Scientist: How does a binder cover exposed aromatic and aliphatic side chains while also accommodating the charges and backbone groups around them? That is the problem at this site on a DUF4258 domain-containing protein from the Patescibacteria group.

The target sequence, possibly one domain of the protein, is: MKSFKYPKNSQDIVWTKNAKEKMRFYNLSESRLKKILFNPERKEKGIALGTIAVMQTTGSPKHPTEIWLMYQEINNKKKIIAVWRYPGKSPIPFDWGQTPETDLRKAA

The starting helical minibinder is: QDEEEDFLLMVMAEAQFLGPIDDAMKAEAKSYVSSLSDDEKKKLKALIKRLYKRIDKQIDAIEESGGGNEKEIRILRAIQKILRTVLKFAEAN

Co-folded model of the target and the binder:
Amino acid sequence: MKSFKYPKNSQDIVWTKNAKEKMRFYNLSESRLKKILFNPERKEKGIALGTIAVMQTTGSPKHPTEIWLMYQEINNKKKIIAVWRYPGKSPIPFDWGQTPETDLRKAA
Amino acid sequence: QDEEEDFLLMVMAEAQFLGPIDDAMKAEAKSYVSSLSDDEKKKLKALIKRLYKRIDKQIDAIEESGGGNEKEIRILRAIQKILRTVLKFAEAN
């Protein structure tokens, strides 16, 4: 059985324990996730303060799927919190109106 | 930096972007909580209660702003449901 290569933290990116386990679960490489992180097709605000979710589509035209990750920006680094696959095409963006980010903008 | 906070942020993201919690998510949360020390469980419970109250206030603010945001409230309630589920696991163990 082939082993999974876990990412290592760098100057720019911190990988949480949970993110690394989800990468293993979904069989998603560091290289694949970096492509998404630096060239996202969509960018969505998370409910938790300072969190941003990004994605790219994958799969085939008949069977599209999406790869998502969520990060926090902390001290000029992106801390990767969560990683998942979405089956099919997710809805186009949800406008929160009064997101937690707005309420705690100055606390960060 | 804080593994308990990181876990909660992850489950909130999943509730927001994947939809209602399923049996796999519940099993993962139960396994995670079972791995925690008593002090870590105490911290997790406090974090959950604080986040839950904040979401209540956010829902109240949305309702006071004049409605039309039913989908937003449903997502916030779904997040509260996963937070309650994790809290139950922490209280039972």
């Amino acid at each position: 059985m082939k082993s999974f290569k876990y990412p290592k933290n760098s100057q720019d990116i911190v990988w949480t324990k949970n993110a690394k386990e989800k990468m293993r679960f979904y069989n998603l490489s560091e290289s694949r996730l970096k492509k998404i992180l630096f060239n996202p097709e969509r960018k969505e605000k998370g409910i938790a303060l300072g969190t941003i979710a990004v994605m790219q589509t994958t799969g085939s035209p008949k069977h599209p799927t999406e790869i998502w990750l969520m990060y926090q920006e902390i001290n000029n680094k992106k801390k990767i919190i969560a990683v998942w696959r979405y089956p099919g095409k997710s809805p186009i963006p949800f406008d929160w109106g009064q997101t937690p980010e707005t309420d705690l903008r100055k606390a960060a | 930096q804080d593994e308990e906070e990181d876990f909660l942020l992850m489950v909130m993201a999943e509730a927001q972007f994947l939809g209602p919690i399923d049996d796999a998510m519940k099993a993962e949360a139960k396994s995670y909580v079972s791995s925690l020390s008593d002090d870590e469980k105490k911290k997790l419970k406090a974090l959950i209660k604080r986040l839950y109250k904040r979401i209540d206030k956010q829902i109240d603010a949305i309702e006071e702003s004049g409605g039309g945001n039913e989908k937003e409230i449903r997502i916030l309630r779904a997040i509260q449901k996963i937070l309650r589920t994790v809290l139950k696991f922490a209280e039972a163990n």

Colleague: Every structure and binding effect here is a computed estimate that only experiments could confirm. In the starting model, the binder's first helix lies across the target's strands, its fourth helix meets target loops, and the middle two contribute little.

Scientist: What happens with M10E/F17Y/L76I in the binder?

Colleague: Predicted affinity falls sharply. In helix 1, position 10 stops packing against target K22, while Y17 forms a hydrogen bond to target E44. In helix 4, I76 only grazes target I47, where leucine covered both I47 and W96. Lost packing may outweigh the new bond, and the start remains the running best.

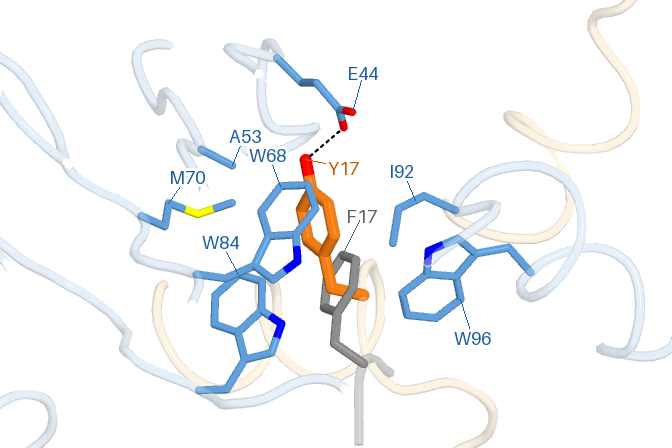
F17Y near target E44, W68 and W84, with the old side chain gray, the new one orange and target residues blue. The close-ups each come from a single predicted structure, whose polar contacts are dashed; the description keeps to bonds found in a majority of the models.

Scientist: And L18V/E28I/I79L?

Colleague: This variant underperforms badly in silico. The shorter V18 keeps target W84 but loses Y86. In helix 2, I28 cannot form glutamate's salt bridge to target K22, and in helix 4, L79 loses target I47. The binder also shifts, so the blame cannot be assigned to one mutation.

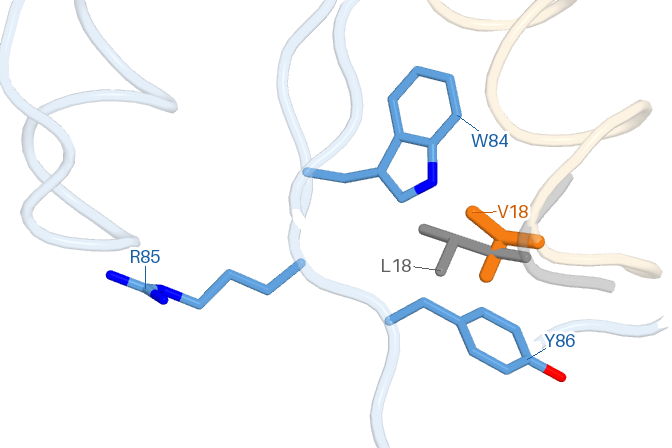
L18V beside target W84, R85 and Y86.

Scientist: What about A13S/L18A/E28M?

Colleague: It is computed to be strongly unfavorable. Binder S13 still sits against target M70 and W84, but brings a hydroxyl to a greasy surface. A18 loses leucine's aromatic partners, and M28 touches target K22 without pairing with its charge. The shifted binder finds new contacts, apparently too weak to compensate.

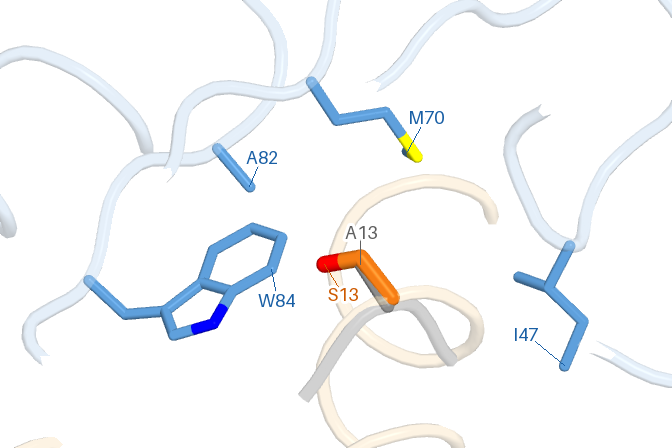
A13S among target M70, A82 and W84.

Scientist: How does L9I/R54N/E72R fare?

Colleague: Predicted affinity rises, making this the running best. In helix 1, I9 keeps target I81 and adds A48. In helix 3, N54 gives up only a glancing contact with target L49. In helix 4, E72 sat near the like charge of target D95; R72 loses a hydrogen bond to target G97 but lies against F94 as well as W96. Less repulsion and broader packing could both contribute.

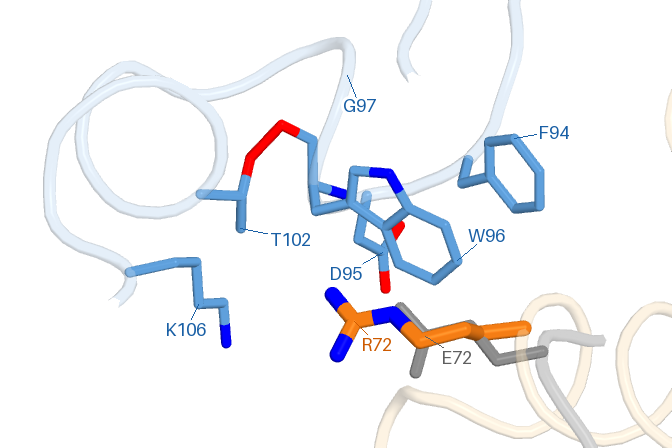
E72R near target F94, D95 and W96.

Scientist: Building on that, what does L47A/L76Y/I79V do?

Colleague: It is predicted to be helpful, and these mutations are carried forward too. Binder position 47, in helix 3, has no steady target contact before or after, and positions 76 and 79 both stay against target I47, so the local contacts don't explain the gain. The binder does shift: its Q1 and Q16 gain hydrogen bonds to target Q72 and W96, respectively, and its F17 trades target W68 and M70 for F94. That arrangement may fit better.

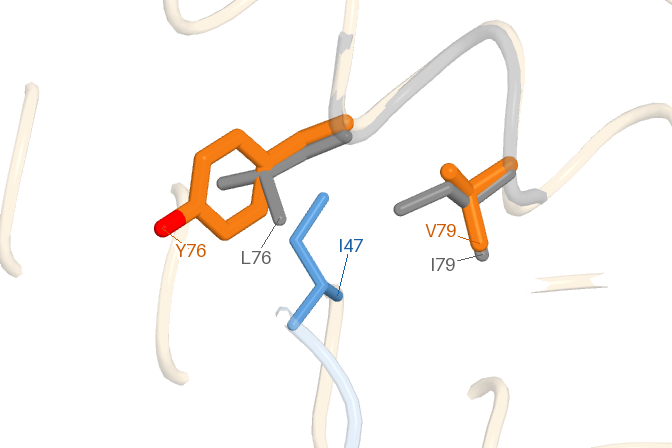
L76Y/I79V around target I47, with the old binder laid onto the new pose.

Scientist: What comes of D6S/E14R/E28K?

Colleague: Predicted affinity falls steeply against the new running best. Binder D6 formed a salt bridge with target K79, and S6 keeps only a hydrogen bond. Binder E14 and E28 both paired with target K22. Now R14 has no steady partner, and K28, though it pairs with target E21, puts a positive charge near K22. These target lysines seem to prefer acidic partners.

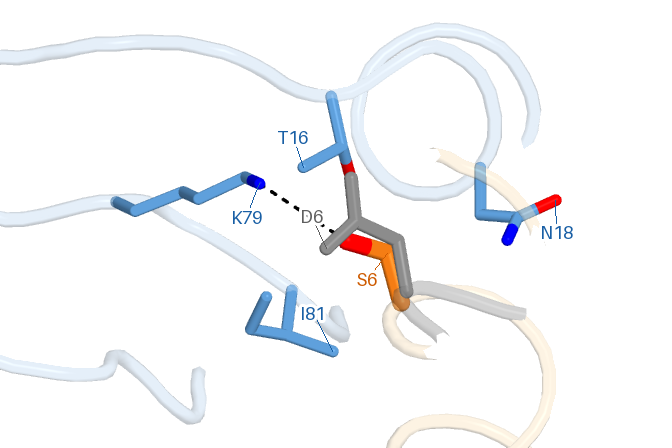
D6S beside target T16 and K79.

Scientist: And F17Y/L18P/D22E?

Colleague: That is predicted to be very harmful. Binder Y17 hydrogen-bonds to target E44, but P18 loses leucine's packing on target W84 and R105, and proline may distort the end of helix 1. In the following loop, E22 keeps aspartate's charge yet loses the salt bridge to target R105 as the binder moves.

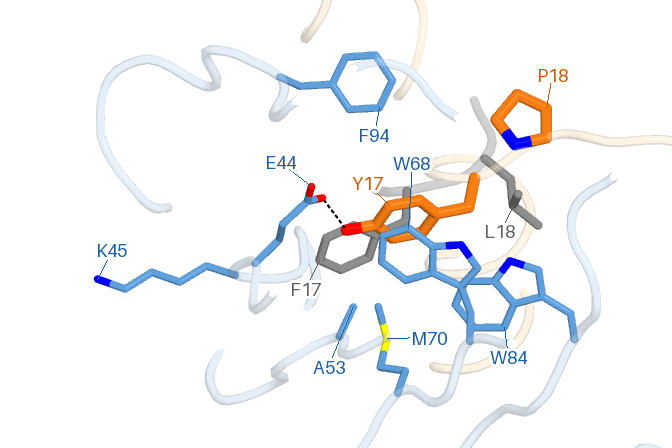
F17Y/L18P with target E44, W68 and W84.

Scientist: What does Q16N/G19P/I55K give?

Colleague: A large fall in predicted affinity, with no reliable placement of the binder. In the running best, Q16 hydrogen-bonds to the backbone of target K45 and I47, which asparagine may be too short to reach. Binder G19 makes a backbone hydrogen bond to target R105 that proline could disturb, and I55, in helix 3, meets target I47, an unlikely partner for lysine's charge.

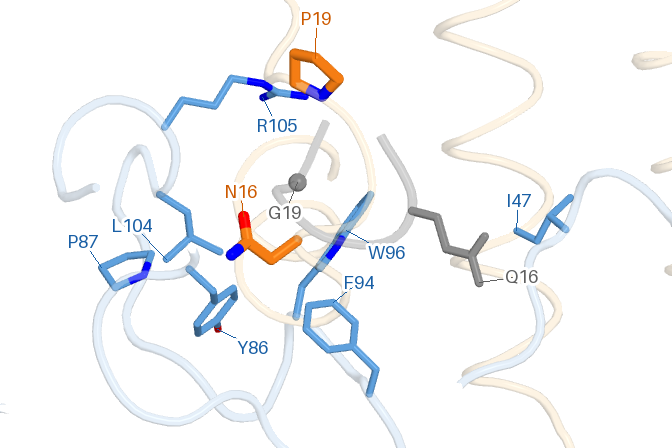
Q16N/G19P laid onto the earlier design's pose, near target I47, W96 and R105.

Scientist: How about F7Y/F17Y/V79Y?

Colleague: In silico, it underperforms by a wide margin. Binder Y7 packs more closely on target N18, and Y79 adds target W96. But the binder shifts, Y17 loses target E44 and A53, and binder Q16 loses its bond to target K45. The added bulk may displace helix 1.

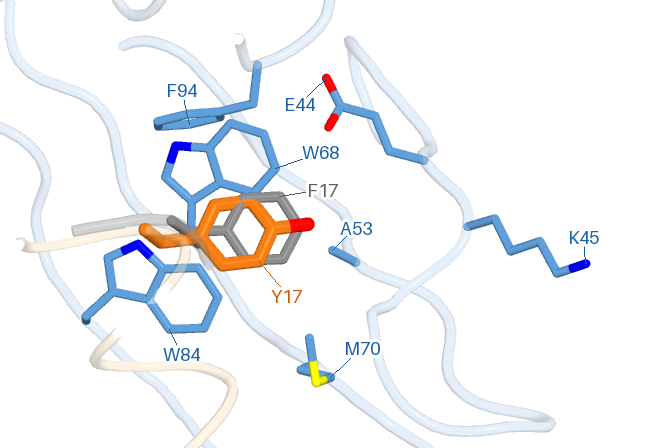
F17Y among target W68, W84 and F94.

Scientist: What is the effect of M10F/D22T/Q58E?

Colleague: It is computed to be unfavorable. Binder F10 keeps methionine's partners, target N18, K22 and A82. Neutral T22 loses the salt bridge to target R105. In helix 3, E58 loses the hydrogen bond to the backbone of target I47, perhaps because a carboxylate cannot donate one as glutamine's amide can.

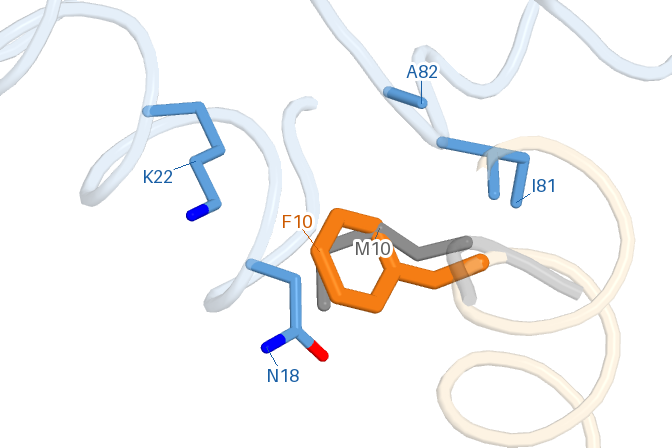
M10F beside target N18, K22 and A82.

Scientist: And F7W/M12K/K71A?

Colleague: Predicted affinity falls a long way, and the complex is too uncertain to read new contacts. Binder F7 only brushed target N18, M12 rested on target A48, and K71, in helix 4, paired with target D95. Putting charge at a nonpolar contact while deleting a salt bridge is a plausible cause, though tryptophan's bulk could matter too.

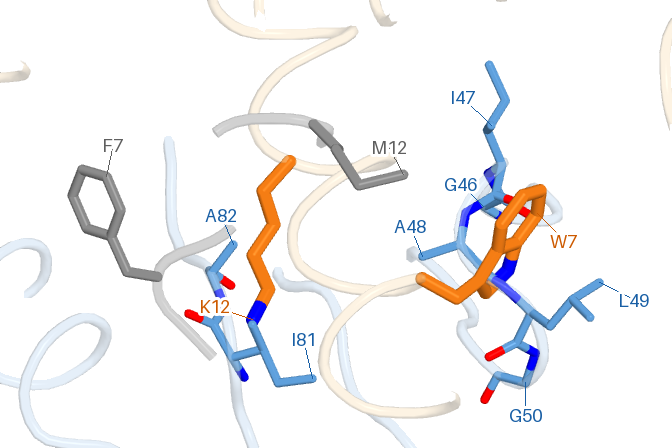
F7W/M12K laid onto the earlier design's pose, near target I47, A48 and I81.

Scientist: Where does D6E/M10R/F17Q land?

Colleague: It greatly underperforms the running best in silico, with no dependable binding geometry. Binder Q17 removes the ring that lay against target A53, W84 and F94. R10 would bring positive charge toward target K22, and E6 lengthens the acid that paired with target K79. Any of these could contribute.

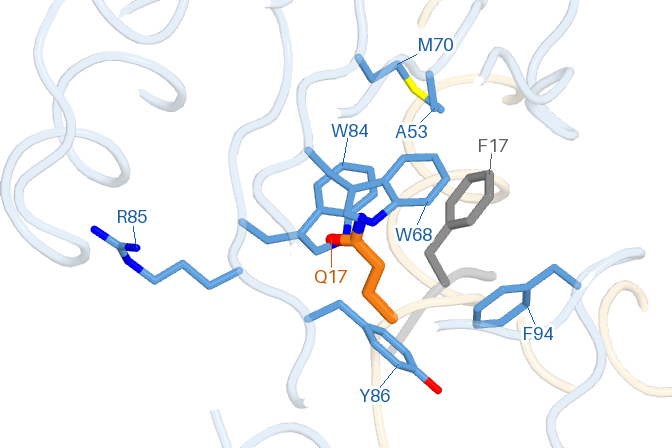
F17Q laid onto the earlier design's pose, among target A53, W84 and F94.

Scientist: What about E3N/F17R/P20W?

Colleague: This is computed to be highly unfavorable, and again the binder's position is unresolved. Binder E3 hardly touched target N18, so the other mutations are likelier causes. R17 would put charge into a largely nonpolar pocket, and W20 replaces a loop proline that rested on target W96 and made a backbone hydrogen bond to R105.

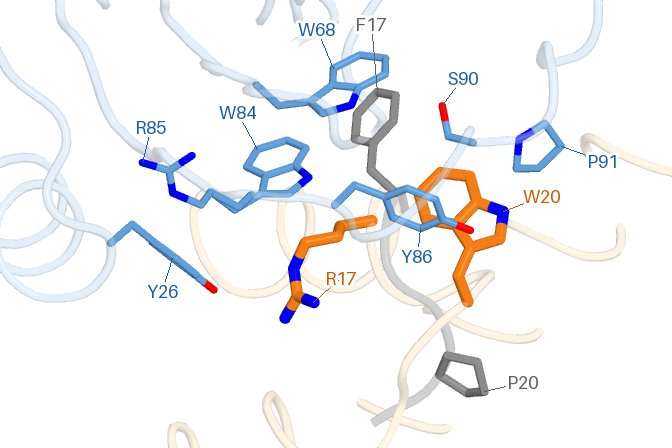
F17R/P20W with target W68, W84 and Y86.

Scientist: How does F17Y/Q58S/Y76F do?

Colleague: Predicted affinity falls markedly. Binder F76 still meets target I47, and Y17 bonds to target E44 but loses F94. The short S58 no longer reaches the backbone of target I47. As the binder shifts, its Q16 also loses hydrogen bonds to target K45 and W96, suggesting a looser hold on the target's loops.

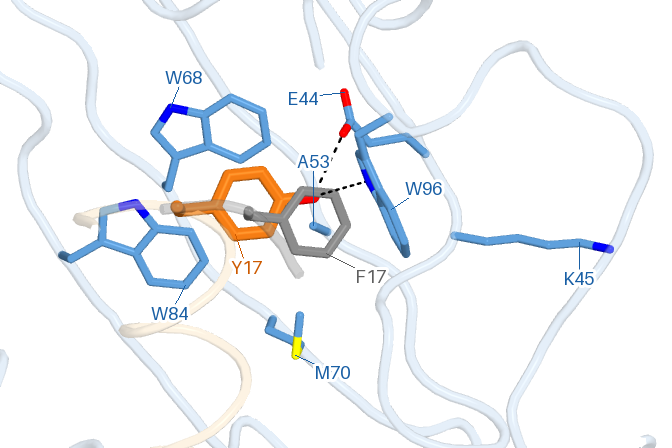
F17Y near target E44, K45 and W84.

Scientist: And A15G/F17Y/I75S?

Colleague: It is predicted to be harmful. Binder A15 had little target contact, but glycine generally destabilizes helices. S75 still touches target W96, with less nonpolar surface. Y17 bonds to target E44, while binder Q16 again loses target K45 and G46. Every F17Y variant loses a Q16 hydrogen bond, so the hydroxyl may unsettle its neighbor, though F17Y never appears alone.

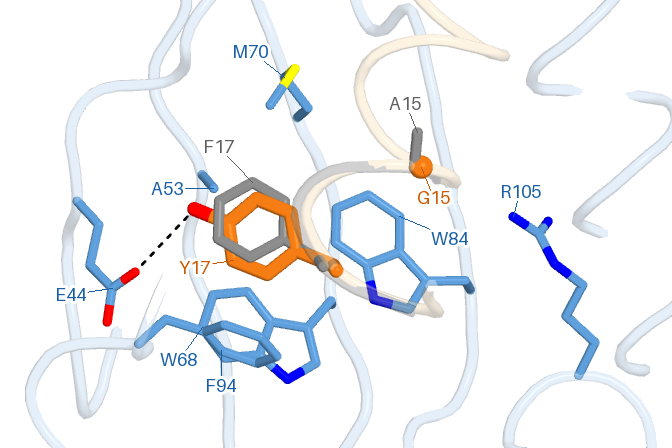
A15G/F17Y with target E44, W84, F94 and R105.

Scientist: What happens with E14Y/Q16L/E28D?

Colleague: Predicted affinity falls heavily, and no trustworthy pose emerges. Binder L16 has no side-chain amide to bond with the backbone of target K45 and I47. Y14 removes one acid paired with target K22, and D28 shortens the other, so two polar anchors may weaken together.

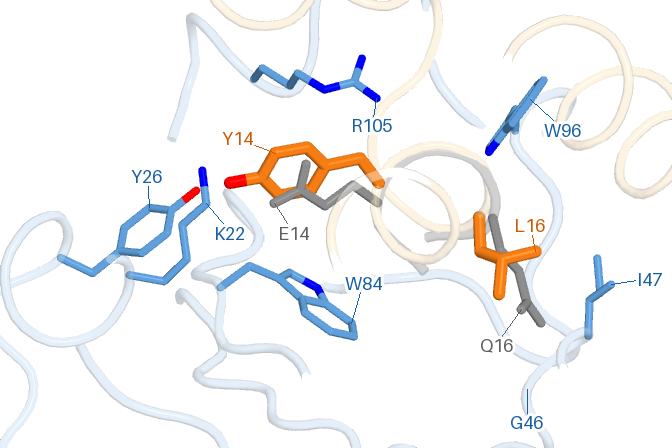
E14Y/Q16L laid onto the earlier design's pose, near target K22, G46 and I47.

Scientist: Which design is best overall?

Colleague: The one carrying L9I/L47A/R54N/E72R/L76Y/I79V, which far outperforms the start in silico and has a confidently modelled interface.

Its sequence is: QDEEEDFLIMVMAEAQFLGPIDDAMKAEAKSYVSSLSDDEKKKLKAAIKRLYKNIDKQIDAIEESGGGNEKRIRIYRAVQKILRTVLKFAEAN

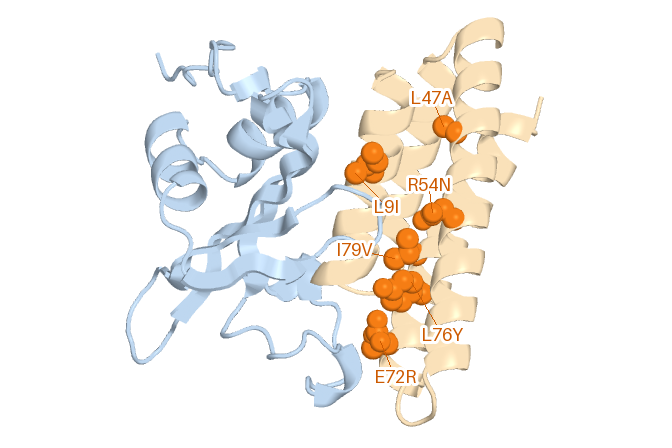
The final complex, with the target pale blue, the binder pale orange and side chains that differ from the start as orange spheres.

Scientist: So what does this target want from a binder?

Colleague: The predictions favor a nonpolar face on helix 1: I9 and M12 at target A48, M10 at target A82, a small A13 at target M70, and F17 and L18 at target W84. They also favor binder I55, Y76 and V79 around target I47, with binder P20 and I75 against target W96.

Around that packing, they favor glutamines at binder 16 and 58 to bond with the target backbone, and complementary charges: binder D6 for target K79, E14 and E28 for target K22, D22 for target R105, and K71 for target D95.

They disfavor tyrosine or polar replacements at binder 17, shorter side chains or proline at 18, charges at 10, 12 or 55, and possibly an acid at 72. Because the mutations come in groups, each preference for a single position remains an inference.